Student: An asparagine on one of the target's strands sits amid the site, touched by both CDR1 and CDR2 of a nanobody. The target is a DUF4440 domain-containing protein from an unclassified Pedobacter.

Target: MNREEDKQEAVKVVDQFYDRVAEGKYEAVDALFSSEFWKVTSKEKLHNLLIKKKEKLGKLNTKLLAKWETKRIESSNPSSNYALLYDNKYDKFEAKESFRLVMEKNQIKIIAFNINSDAFLQ

Starting nanobody: QVQLQESGGGLVQAGGSLRLSCAASGYTFSAYIMGWYRQAPGKEREFVAAISWSGRTKYADSVKGRFTISRDNAKNTVYLQMNSLKPEDTAVYYCAANPQNRGGEEYWGQGTQVTVSS

A model of the two together, with the target as the first chain:
């Protein structure tokens, strides 16, 4: 539970997410997401969210890992789960952004991504 | 994974008040925009209110001035204070996390019945 090395590995995946988003490389962002994520949303929906995120928030200025949790289930069918919460500051707004990640085929993949910001209040 | 449990529903007379609570379990409650939705028999589920992590709110026109959404991030709980209730407010009320998150999962409670008698 809550192993520092597991957190560090999950953070590397999220860093790639933020780097690719900042560069506008949305196709490259797709590769960071799990097959389970794609069962409930489309690539078009994710890309539209990321475009809207840039429009509403602007450029990411500060990202801060505020909270994290990791869990390994060691059994005949092992699994690894990661939860990361970021407190981010953008040009226009602050946002709390969360990631759930899983080990899939020996790679850490994002299975859920969420944005909580005043900019996204409907 | 997030689990949501509503409470506080019941029978109330028109003009009365009721306070709903939604207890959330899960790691990152503060990362969710929280909302209340309702569904009357034979109708589609409709938006009632939403609240961001900082406390900014949005309401459906039909409830503005009568309902107040709030959240307590320390207690992982969302509230809906319903005042000046009308028979047309009768519905099952659902708590939801990320009900409009198009890039991820959304979570719903099982609902709590509110019945407003004339």

Tutor: That asparagine is N116, with D118, F120 and L121 on the helix just beyond. Numbering is sequential along each chain, not an antibody scheme. Every structure and binding outcome here is a prediction, with no measurement behind it. Edits are always to the binder, and each mutant is compared with the template, the best design so far.

Student: Can the S54T/R56K mutant out-bind the starting design?

Tutor: Yes, it is predicted to, and it becomes the template. In CDR2, T54 keeps serine's hydrogen bond to target D118 and now packs against it too, plausibly through its extra methyl. K56, like arginine, lies against target D118 and L121. Both edits preserve the local chemistry, and their effects can't be separated.

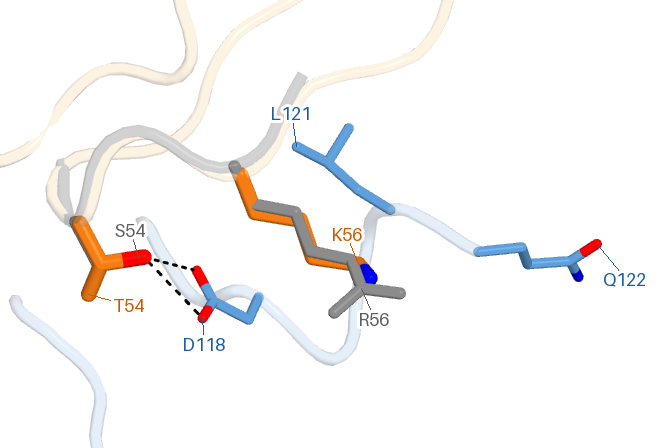
S54T and R56K beside target D118, L121 and Q122, with old side chains gray, new ones orange and target residues blue. Only one of the repeated predictions is pictured each time, with dashes for its possible hydrogen bonds; only those that persist from model to model count as bonds in the text.

Student: True or false: S30G/S52M/K56R makes a weaker binder.

Tutor: True, much weaker in the prediction, with no reliable pose. In the template, S30 rests on target K96 and its backbone bonds to N116, while S52 hydrogen-bonds to target D118. Glycine may loosen CDR1, and methionine lacks serine's hydroxyl. K56R merely restores the starting residue, so the other edits are likelier causes.

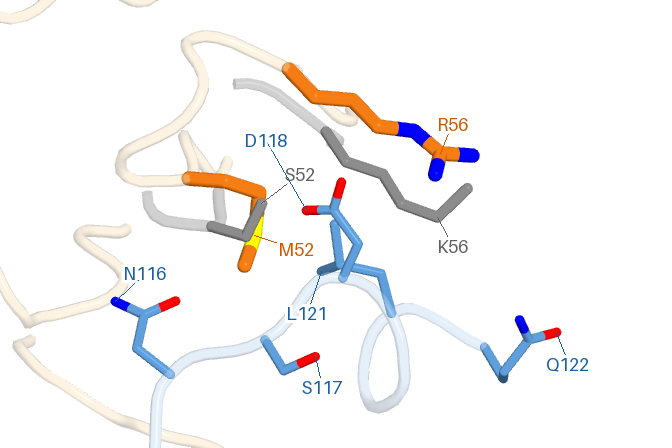
S52M and K56R near target N116, D118 and L121.

Student: Could A31S/R102M cost the binder some grip?

Tutor: Yes, the predicted grip loosens. In the template, A31 in CDR1 touches target S98, and R102 in CDR3 lies against target F120. The mutant's placement is uncertain, so I can't tell whether the added hydroxyl or the lost charge matters more.

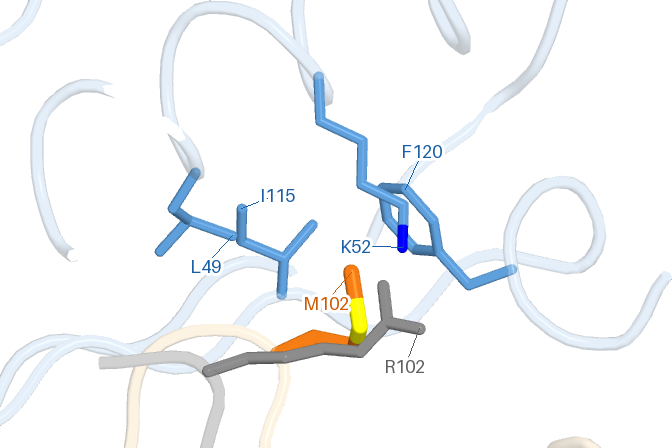
R102M with target L49, K52, I115 and F120.

Student: Which better describes A31I alone: a stronger binder or a weaker one?

Tutor: A far weaker one, as modelled, and it has no trustworthy pose. Alanine's methyl sits against the strand carrying target S98. I infer that there is too little room for a larger, branched side chain.

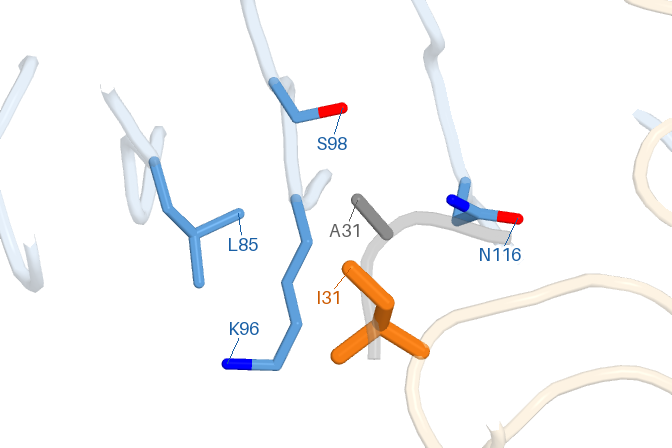
A31I beside target L85, K96, S98 and N116.

Student: Can Y32F/I33L out-bind the template?

Tutor: Yes, by a wide predicted margin, and both edits carry forward. F32 keeps tyrosine's packing on target N114 and its backbone bond to N116, so the hydroxyl looks dispensable. L33 touches target N116 and F120 as isoleucine does, and also reaches L121. Binder Y27 gains a bond to the backbone of target A83. Leucine's shape may suit the hydrophobic face of the helix better, though neither edit is tested alone.

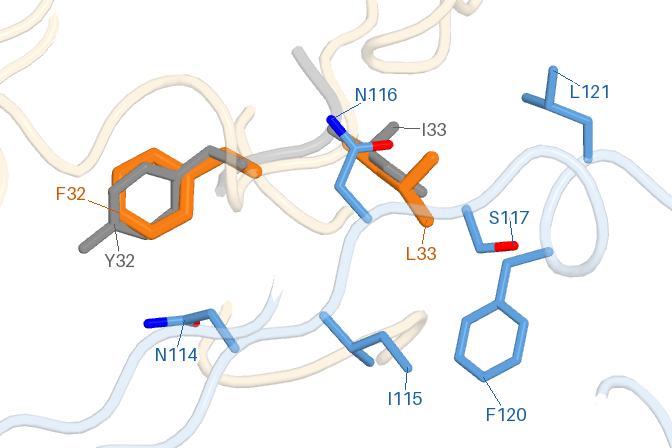
Y32F and I33L against target N114, N116, F120 and L121.

Student: True or false: S30T/R102T weakens binding.

Tutor: True, the computed binding is much weaker. T30 retains serine's contacts with target K96 and N116. R102's hydrogen bond to the backbone of target F120 goes, and T102 instead meets target T41 and K45. Binder E105 gains a salt bridge to target R100, but binder A31 leaves target S98 and binder S52 leaves target L121. Either edit could drive that rearrangement.

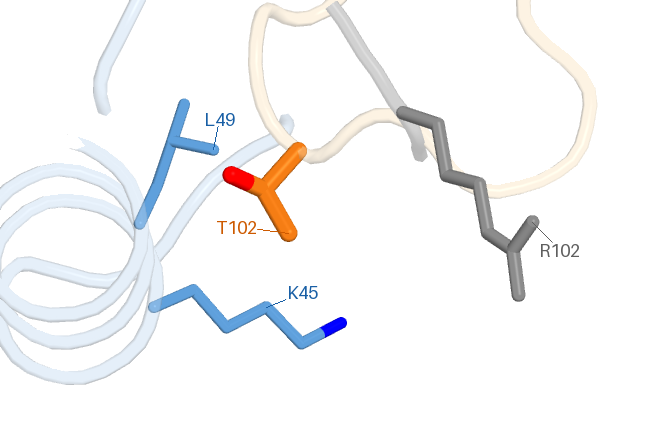
R102T near target K45 and L49, with the old binder laid onto the new pose.

Student: Could I51V/R102T/E105R cost some grip?

Tutor: No, the predicted grip tightens, giving a new template. This time T102 pairs backbone to backbone with target I115 and packs on F120, so threonine here isn't harmful in itself. R105 rests on target V40, which glutamate only grazes. V51, like isoleucine, hardly reaches target L121. A better-seated CDR3 may explain the gain, but the credit belongs to the set.

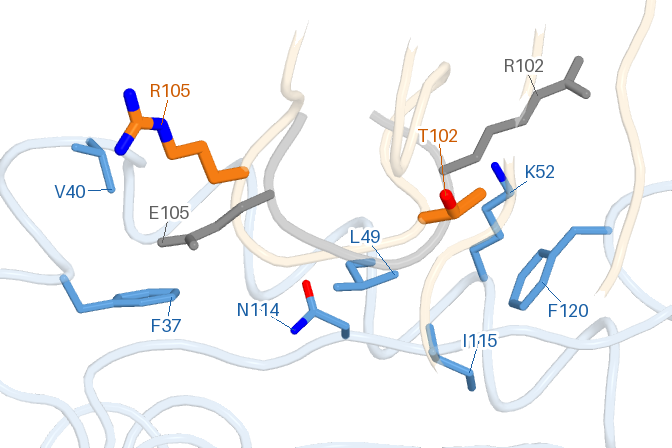
R102T and E105R with target F37, V40, I115 and F120.

Student: Is T28G/E106T a stronger binder or a weaker one?

Tutor: Stronger, by prediction, so it becomes the template. G28 gives up threonine's packing on target L85, and T106 loses glutamate's faint touch with target K45. Meanwhile binder Y27 settles against target E69 and A83, and binder A31 reaches target E97, although binder N101 loses its contacts with target K45 and L49. Glycine may let CDR1 adjust, but that is only an inference.

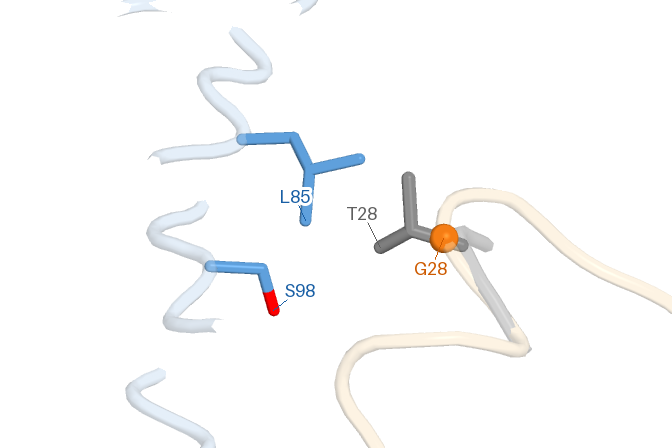
T28G near target L85 and S98.

Student: Can T57W out-bind the template?

Tutor: No, the prediction is a tie, and the template stays. Threonine and tryptophan alike only brush target L121. The large ring apparently finds nothing to pack against from this part of CDR2.

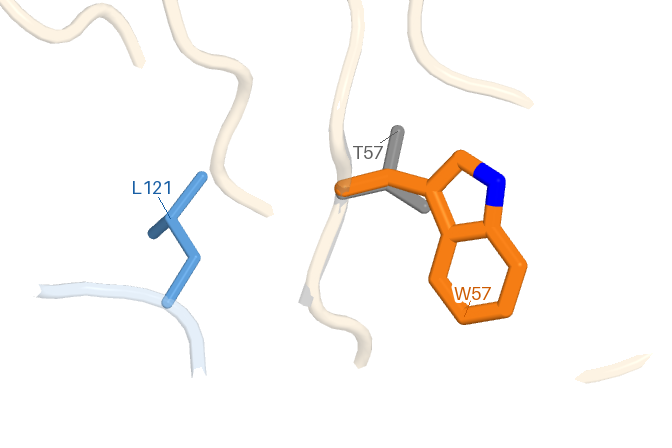
T57W near target L121.

Student: True or false: F32L/W53F makes a weaker binder.

Tutor: False; predicted binding barely shifts, and neither edit is kept. L32 preserves the contacts with target N114 and N116. F53 lacks tryptophan's ring NH and loses the hydrogen bond to the backbone of target N116, but spreads onto target E94, A95 and S117. Binder L33 slips off target F120. Gains and losses may cancel.

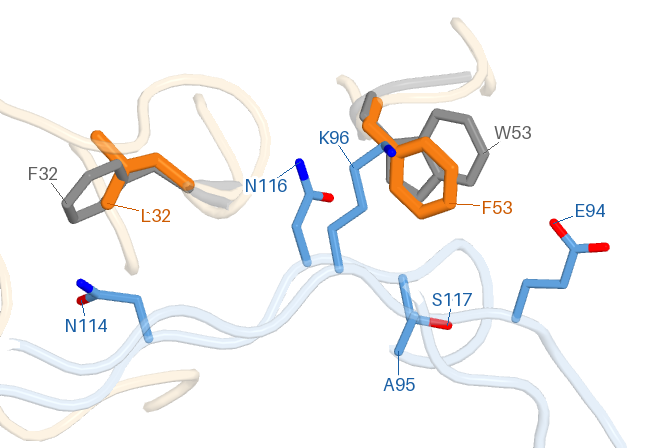
F32L and W53F along target E94, A95, K96, N114, N116 and S117.

Student: Could Y27W/V51W/K56V cost some grip?

Tutor: Yes, the modelled grip loosens greatly, and no dependable pose emerges. Template Y27 hydrogen-bonds to the backbone of target W68 and lies against K67, E69 and A83; tryptophan has no matching hydroxyl. W51 may crowd the nanobody's own interior, and V56 may be too short to reach target D118 and L121. Any of these could be responsible.

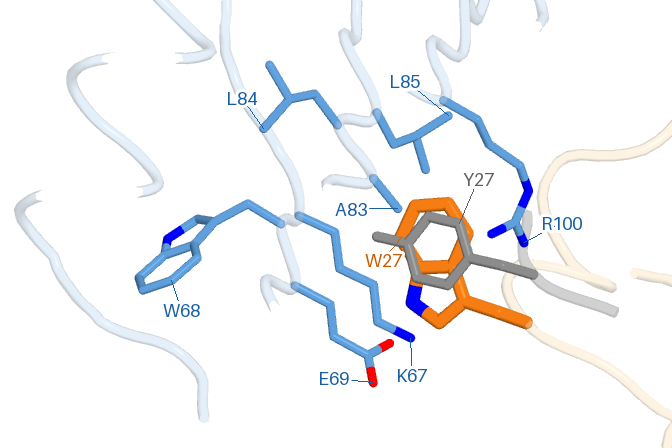
Y27W beside target K67, W68, E69 and A83.

Student: Which describes P99A better: stronger or weaker?

Tutor: A stronger binder in the prediction, and the new template. Neither proline nor alanine holds a steady contact with the target. However, binder T102 gains packing on target I115 and another bond to its backbone, while binder L33 loses target F120. Removing proline's ring probably frees CDR3 to lie closer along that strand.

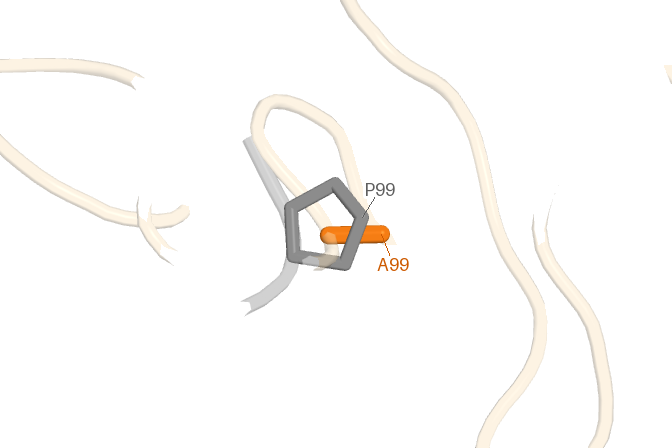
P99A, with no target residue close enough to be drawn.

Student: Can S52E out-bind the template?

Tutor: No, it is predicted to fall far short. Serine packs against target D118 and hydrogen-bonds to it. With glutamate, the binder takes a different pose, and E52 bonds to target N116 instead. A longer, negative side chain next to an aspartate probably brings both crowding and repulsion.

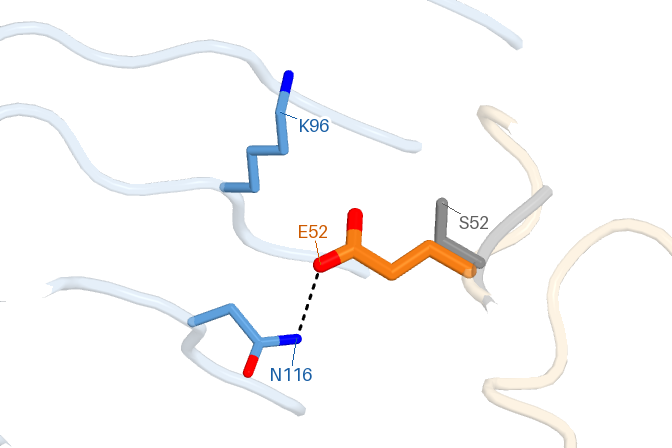
S52E near target K96 and N116, with the old binder laid onto the new pose.

Student: True or false: Y27K/S52H weakens binding.

Tutor: True, and greatly so in the prediction, which finds no convincing pose. Lysine lacks the ring and hydroxyl that Y27 sets against target K67 and W68. Histidine is much bulkier than the serine facing target D118. That fits a need for a small residue at binder position 52, without isolating it.

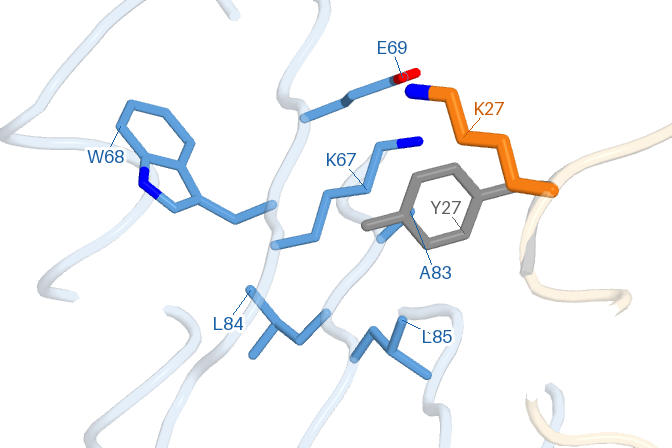
Y27K near target K67, W68 and E69, with the mutant laid onto the earlier design's pose.

Student: Could W53S/T102M cost some grip?

Tutor: Yes, the expected grip is far looser, and the pose is uncertain. Serine removes the large ring lying on target K96 and N116. Methionine replaces the threonine that fits against target I115 and F120 and bonds to the I115 backbone. CDR2 and CDR3 may both lose an anchor.

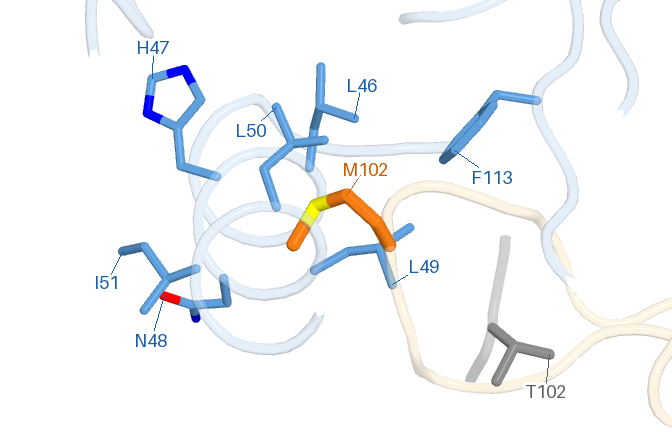
T102M near target L46, L49 and F113, with the mutant laid onto the earlier design's pose.

Student: Is Y27P/K58N/G104L stronger or weaker?

Tutor: Weaker, as computed. P27 keeps none of tyrosine's steady contacts, while N58 touches target L121 as lysine does. L104 reaches a hydrophobic cluster of target F33, F37, L46, L49 and F113. It retains glycine's backbone pairing with target F113 but loses the bond to T41, and binder R105 leaves target V40. The new packing may help, but if so the losses outweigh it.

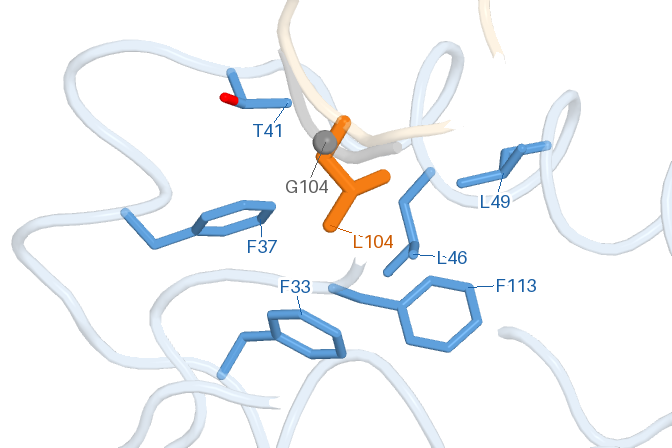
G104L among target F33, F37, T41, L46, L49 and F113.

Student: Can Y107V out-bind the template?

Tutor: No, they tie in the prediction, so tyrosine stays. It only skims target A112 and N114, and valine makes no lasting contact. This end of CDR3 seems to contribute little.

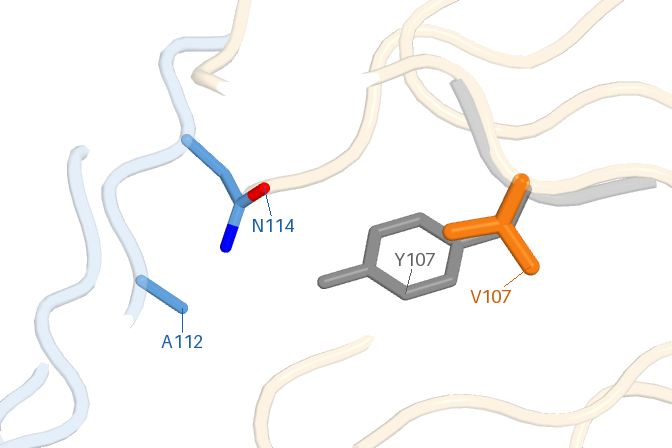
Y107V near target A112 and N114.

Student: True or false: Y27K/A50L makes a weaker binder.

Tutor: True, far weaker by prediction, with no reliable placement. Tyrosine's bonds to the backbone of target K67 and W68 are again forfeited, and lysine brings a positive charge near target K67. A50 scarcely touches target L121, but leucine there might crowd neighbouring binder residues. The blame can't be divided.

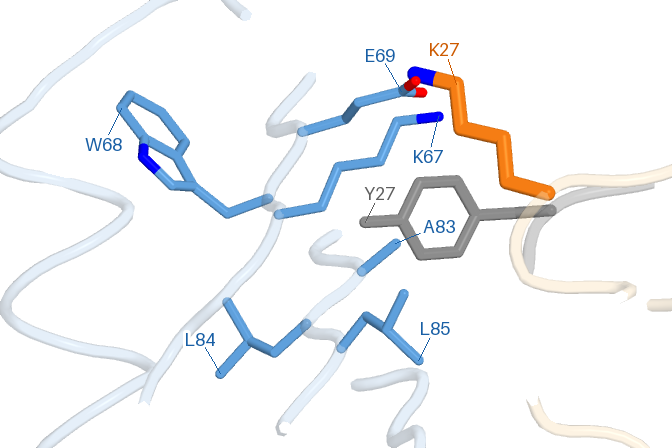
Y27K beside target K67, W68, E69 and A83, with the mutant laid onto the earlier design's pose.

Student: Which design is best overall?

Tutor: The template carrying T28G/Y32F/I33L/I51V/S54T/R56K/P99A/R102T/E105R/E106T. It is predicted to bind far better than the start, with a confidently modelled interface.

Final nanobody: QVQLQESGGGLVQAGGSLRLSCAASGYGFSAFLMGWYRQAPGKEREFVAAVSWTGKTKYADSVKGRFTISRDNAKNTVYLQMNSLKPEDTAVYYCAANAQNTGGRTYWGQGTQVTVSS

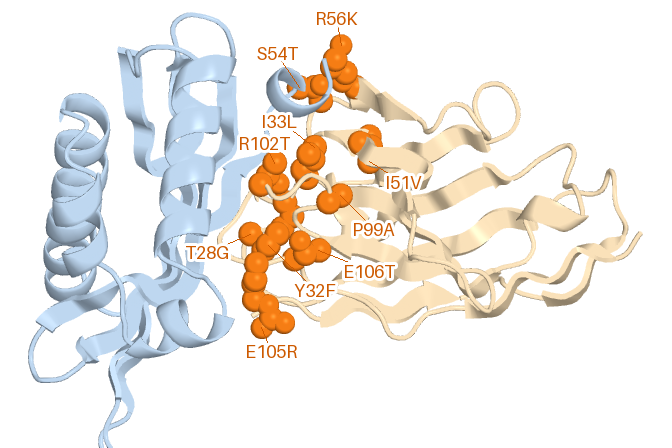
The final complex, with the target pale blue, the binder pale orange and side chains that differ from the start as orange spheres.

Student: What does this target want from a binder?

Tutor: The predictions favor loops that hydrogen-bond along the target strand from F113 to N116. Binder S30, A31, F32 and W53 use their backbones to hold target N116, binder N98 bonds to target N114, and binder T102 and G104 pair with target I115 and F113. Alanine in place of proline at binder position 99 seems to help that fit.

At target D118, they favor small hydroxyl side chains, binder S52 and T54, with K56 alongside. Binder L33 suits the hydrophobic target L121. Binder position 53 appears to want an aromatic ring, and 32 accepts phenylalanine or leucine. Tyrosine at 27 looks worth keeping for target K67 and W68, though it is never replaced alone.

They disfavor bulk at binder position 31 and acidic or large residues at 52, and both mutants with methionine at 102 fare worse. Edits at peripheral positions 57 and 107 bring no predicted gain.